Scientist: The target is bacterial thioredoxin, with this sequence: MTVHFNKEGFEKALATGQPVLVDFWAGWCGPCKMLAPTIEAIGEQYEGKAIVGKLDVDEEQELAIRYGVMSIPTVIFFKDGAEVERKVGVMPVQVYTDVLDKLG

The starting minibinder has this sequence: GLSKKEKEKAIELLLKHAGDDWDVEAEEEFKRIVKEKMTEEDMKELIELFKEKYKEKLHPKKYDFLVRQLEAPLEKIKQ

Predicted structure:
Amino acid sequence: MTVHFNKEGFEKALATGQPVLVDFWAGWCGPCKMLAPTIEAIGEQYEGKAIVGKLDVDEEQELAIRYGVMSIPTVIFFKDGAEVERKVGVMPVQVYTDVLDKLG
Amino acid sequence: GLSKKEKEKAIELLLKHAGDDWDVEAEEEFKRIVKEKMTEEDMKELIELFKEKYKEKLHPKKYDFLVRQLEAPLEKIKQ
């Protein structure tokens, strides 16, 4: 299942050291809405293997600034609490799962 | 520093990058300009040019988001 991150939940997820996928999005962003089903499917596929979540850039403005997100959707991948890769724009599902498989 | 033409190119790249049409060349060129050529003064001028051209042309929340992201680095280094 996907997590809807606030700052506390995001920091807690990173603290686990597990692979974390974060989808930076906003409600005004059409492509973000198109990507949403893909992120949900990944969350189901990687349950127990990665923490998969979404972060609304209007609600979590400090985090969007911290990671320098200039375009949405942006999917950022973390391992051991550190950013290891990011994908800007809507990508095929395999692009995201390939990254998670490498981190796993 | 950046010329006016380079600033206009950077804004165009930012809007393509933030738009519905993803463009890897635009993203890479924008990052290169920011890392290699952009000074604090260039960034201030780019922000002002962006505001003048796009305040009334973008979805208000998208405009606010982009302004926030552009201004944040300046607030960190502002003295």

Colleague: All the structures and outcomes here are computed predictions, not measurements.

Scientist: What does Arg68Lys do to the binder?

Colleague: Arg68, in helix 4, forms a salt bridge with target Asp58, hydrogen-bonds to the Val57 backbone and rests against Gln61. The variant scores below the starting design, which remains our template. No reliable pose emerges. Lysine keeps the charge, so arginine's reach and branched hydrogen-bonding group probably matter.

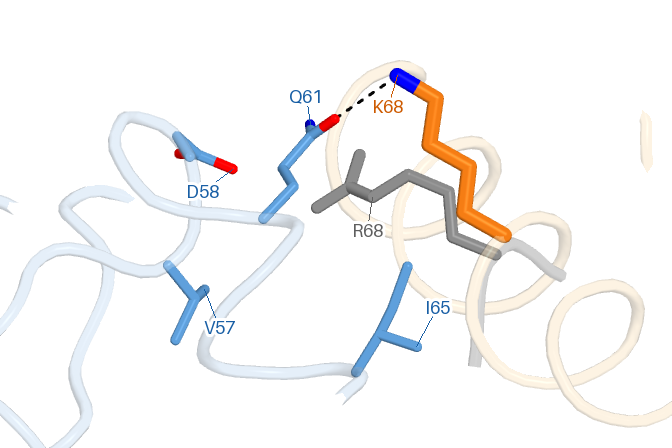
Arg68Lys near target Val57, Asp58 and Gln61, with the old side chain gray, the new one orange and target residues blue. The close-ups each come from a single predicted structure, whose polar contacts are dashed; the text follows the consensus of the predictions, so the two can differ.

Scientist: And Leu66Phe, in the same helix?

Colleague: Leu66 only grazes target Met70. Predicted binding is about the same, so the template stands. Phenylalanine also just brushes Met70, while binder His17 loses its contact there. The extra bulk apparently finds nothing to fill.

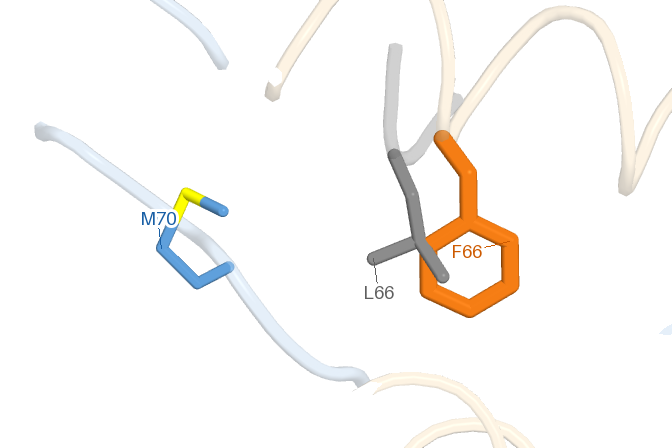
Leu66Phe beside target Met70.

Scientist: What about Phe65Val?

Colleague: Phe65, also in helix 4, nestles among target Trp28, Val57, Val69 and Met70. Predicted affinity is far lower with valine, and the complex cannot be modelled confidently. Valine is probably too small to span this hydrophobic patch, and it suits helices less well.

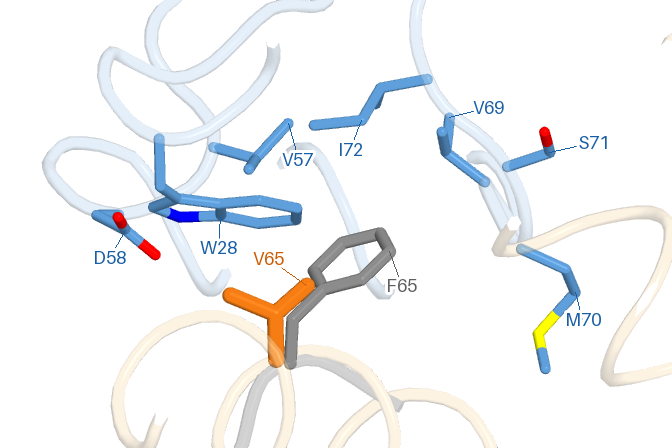
Phe65Val laid onto the template's pose, with target Trp28, Val57, Val69 and Met70.

Scientist: How does Phe65Trp fare?

Colleague: Replacing the same ring in that patch, it comes out behind in the prediction. Its binding arrangement is uncertain, but with both smaller and larger residues losing, the site seems to fit phenylalanine's shape.

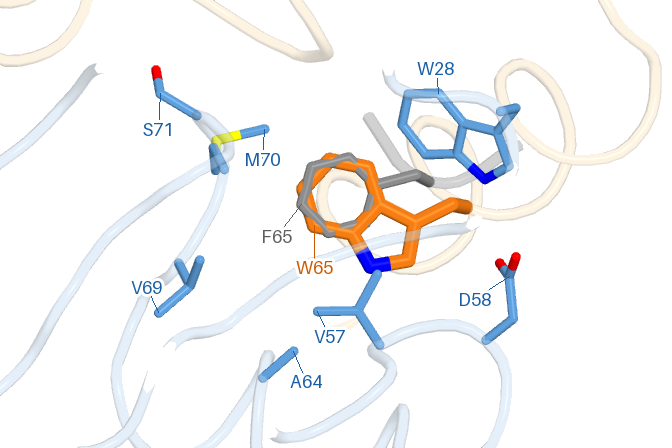
Phe65Trp among target Trp28, Val57, Val69 and Met70.

Scientist: What happens with Leu70Phe?

Colleague: Leu70, in helix 4, leans on target Met70. The variant scores about level with the template and is not kept. Phenylalanine has no consistent target contact, and binder Glu27 leaves target Val88. Direct contact from position 70 may therefore be dispensable.

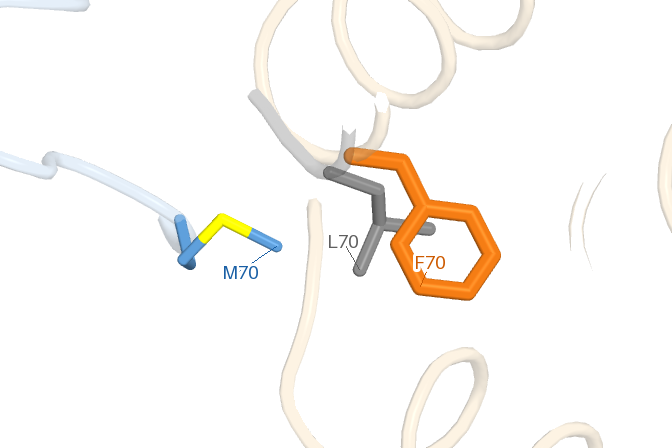
Leu70Phe with target Met70.

Scientist: And Trp22Phe?

Colleague: Trp22 sits in a binder loop against target Val88 and Gly89. The predicted effect is neutral, so tryptophan stays. Phenylalanine touches the same residues, suggesting that a smaller ring covers this stretch about as well.

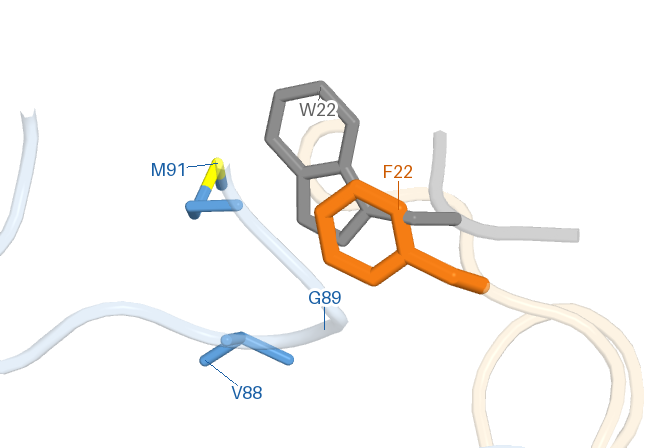
Trp22Phe near target Val88 and Gly89.

Scientist: What does reversing a charge with Arg68Glu do?

Colleague: It removes the arginine that engages target Val57, Asp58 and Gln61, and predicted binding is weaker. There is no trustworthy pose to inspect, but glutamate cannot supply arginine's hydrogen bond or salt bridge and might repel Asp58.

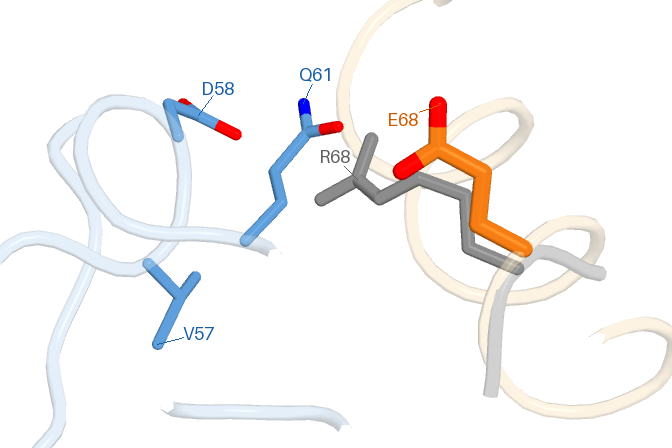
Arg68Glu near target Val57, Asp58 and Gln61.

Scientist: How about Leu70Asn?

Colleague: Here the leucine beside target Met70 becomes polar, and the predicted effect is negative. The binder's placement is uncertain. Since phenylalanine is tolerated, the position probably needs hydrophobic bulk.

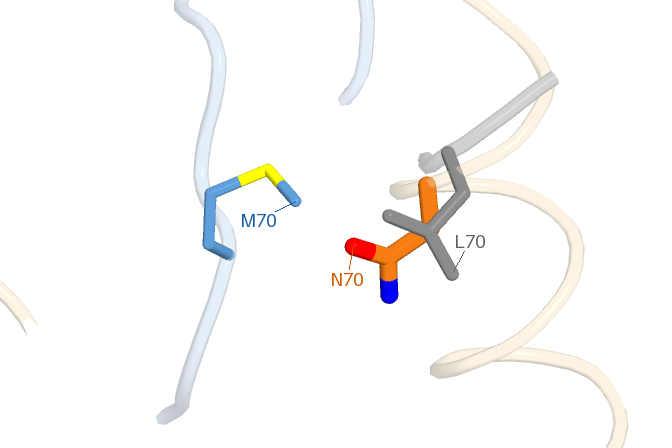
Leu70Asn with target Met70.

Scientist: What comes of His17Gly?

Colleague: His17, in helix 1, touches target Met70 and Ser71, and its backbone hydrogen-bonds to Ser71. The variant comes out ahead in the prediction and becomes the template. Glycine keeps that bond, the backbone of binder Ala18 also bonds to Ser71, and binder Trp22 gains a hydrogen bond to the target's Ile72 backbone and contact with Pro73. Binder Glu27, Gln69 and Leu70 lose packing against target Val88, Ala64 and Met70, respectively. Glycine's small size and flexibility may let the following loop settle closer.

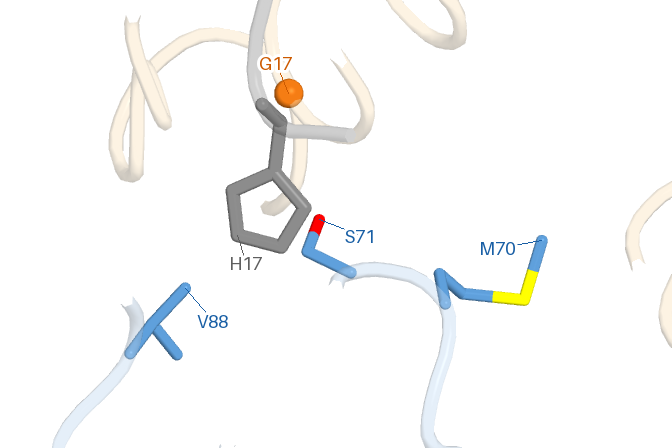
His17Gly near target Met70, Ser71 and Val88.

Scientist: On that template, what does Glu27Leu do?

Colleague: Glu27, in helix 2, now hydrogen-bonds to target Ser71. Predicted affinity is higher with leucine, so it joins Gly17 in the template. Leu27 lies against target Met70, and binder Gln69 and Leu70 regain their lost packing, though Ala18 gives up its bond to target Ser71. Covering the nonpolar methionine seems worth more than those hydrogen bonds.

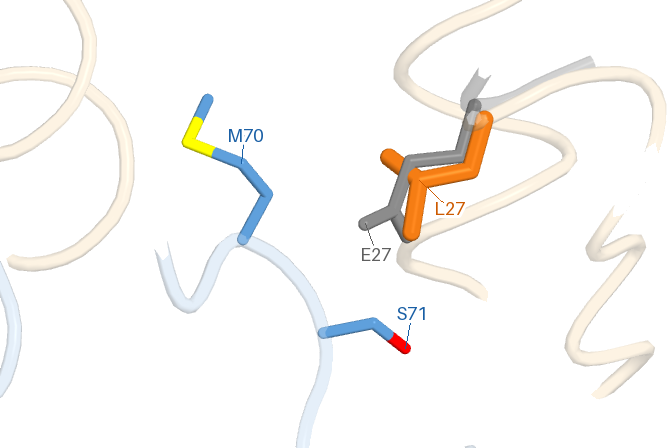
Glu27Leu beside target Met70 and Ser71.

Scientist: And Ala72Leu?

Colleague: Ala72, in the binder loop after helix 4, touches target Ile65. The variant scores below the template. Leucine still meets Ile65, but distant contacts shift. Binder Gly19 forms backbone hydrogen bonds with target Met70 and Ile72, binder Leu14 leaves Met70, and binder Trp22 releases Ile72 and Pro73. Binder Asp20 also reaches target Trp28. The larger side chain may nudge the binder aside, though the contacts give no clear cause.

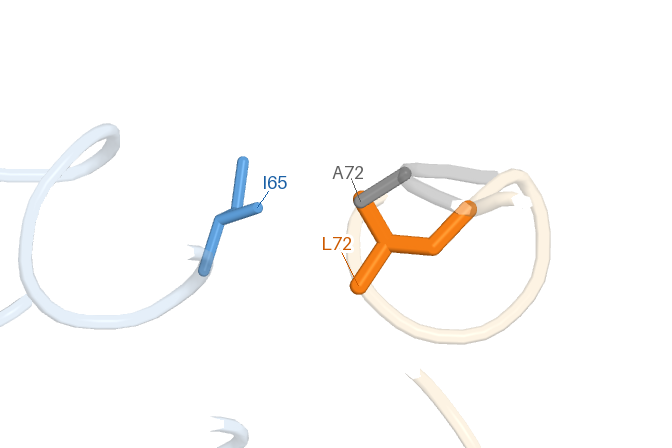
Ala72Leu beside target Ile65.

Scientist: What is the effect of Leu70Ala?

Colleague: Leu70 contacts target Met70 in this template, and alanine comes out far behind in the prediction. It makes no lasting target contact. The same shift around binder Gly19, Leu14 and Trp22 appears, with Ala18 now touching target Met70. Losing so much bulk may leave a cavity that unsettles the binder's helices.

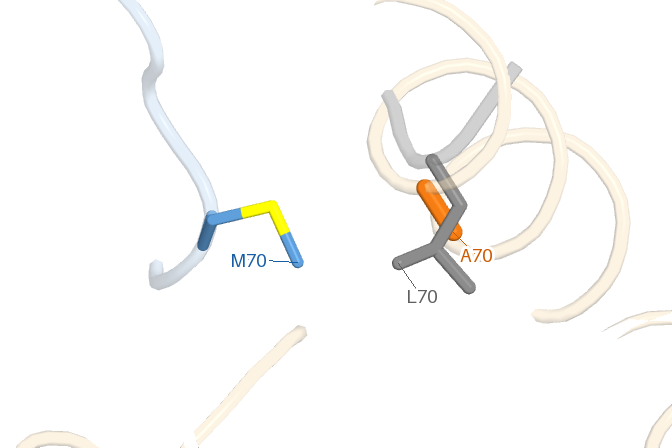
Leu70Ala with target Met70.

Scientist: And Leu70Glu?

Colleague: With a charge replacing that leucine next to target Met70, predicted binding is weaker. Glutamate has no steady hold on the target, and other contacts shift as with alanine. This again suggests a need for a large hydrophobic residue, perhaps to support the binder's own fold.

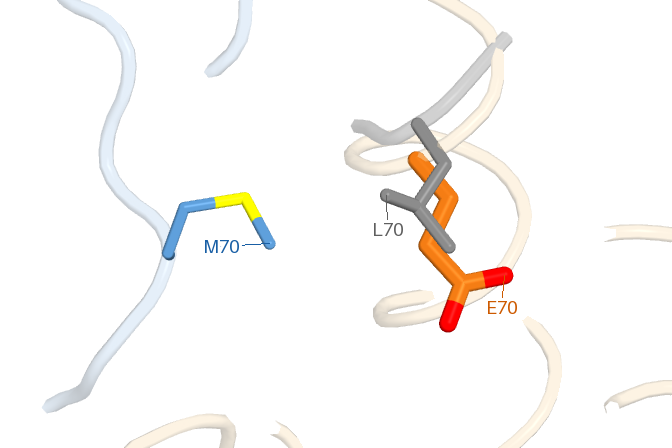
Leu70Glu with target Met70.

Scientist: How does His59Asp compare?

Colleague: His59, in the loop before helix 4, rests on target Trp28. Predicted affinity is essentially unchanged, and the template keeps histidine. Aspartate scarcely reaches Trp28, so that contact seems minor. The shift seen with Leu70Ala recurs here at no evident cost, so it cannot alone explain the earlier losses.

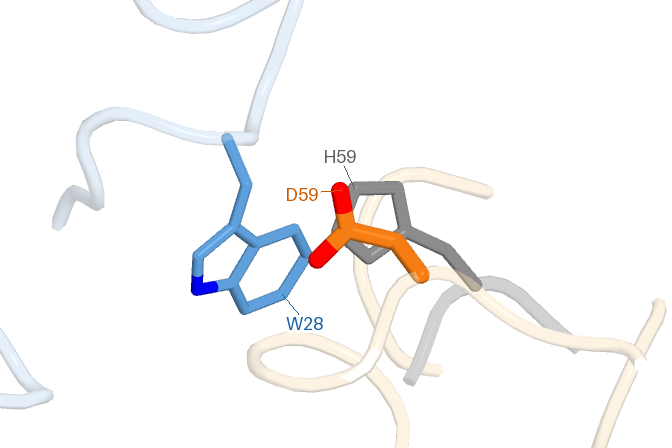
His59Asp beside target Trp28.

Scientist: What about Leu14Gln?

Colleague: Leu14, in helix 1, sits against target Met70. The predicted effect is strongly negative. Glutamine only skims Met70, and binder Trp22 loses its bond to the target's Ile72 backbone. A polar group probably disrupts hydrophobic packing here, possibly within the binder too.

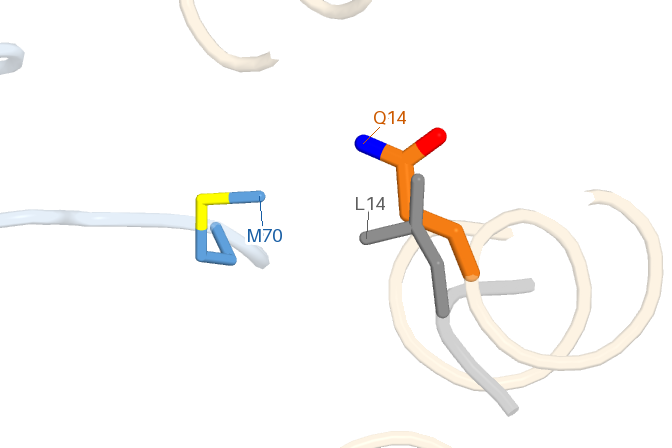
Leu14Gln beside target Met70.

Scientist: And Trp22Asn?

Colleague: In this template, Trp22 spreads over target Pro31, Pro73, Val88, Gly89 and Val90 and hydrogen-bonds to the Ile72 backbone. The variant scores above the template and is kept. Asparagine retains the Ile72 bond and Gly89 contact and adds a hydrogen bond to target Ser71. Binder Gly19 pairs with the backbone of target Met70 and Ile72, and binder Ala18 touches Met70. Binder Leu14 and Phe65 lose contact with target Met70 and Val69, respectively, and binder Lys31 nears the like-charged target Arg86. A compact polar residue may fit this exposed backbone better, although the Gly19 pairing also appears in losing variants.

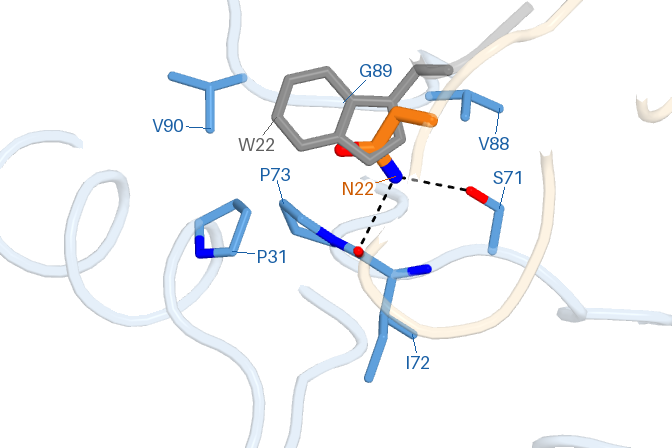
Trp22Asn among target Pro31, Ser71, Ile72, Pro73, Val88 and Gly89.

Scientist: Which design is best overall?

Colleague: His17Gly/Trp22Asn/Glu27Leu, whose predicted binding is far stronger than the starting design's, with a confidently modelled interface. Its sequence is: GLSKKEKEKAIELLLKGAGDDNDVEALEEFKRIVKEKMTEEDMKELIELFKEKYKEKLHPKKYDFLVRQLEAPLEKIKQ

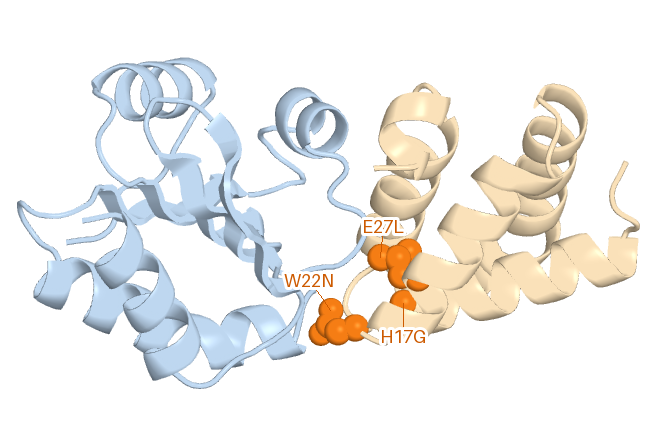
The final complex, with the target pale blue, the binder pale orange and His17Gly/Trp22Asn/Glu27Leu as orange spheres.

Scientist: So what does this target want from a binder?

Colleague: The predictions favor phenylalanine at binder position 65, against target Trp28, Val57 and Met70, and arginine at 68, paired with target Asp58. They also favor binder Gly17 and Asn22, flanking a stretch that hydrogen-bonds along target Met70 to Ile72, and binder Leu27 to cover Met70.

They favor keeping leucine at binder position 14 and a large hydrophobic residue at 70, perhaps for internal support, since neither steadily contacts the target in the final model. The binder changes to avoid are valine or tryptophan at 65, lysine or glutamate at 68, glutamine at 14, small or polar residues at 70, and leucine in place of the small Ala72.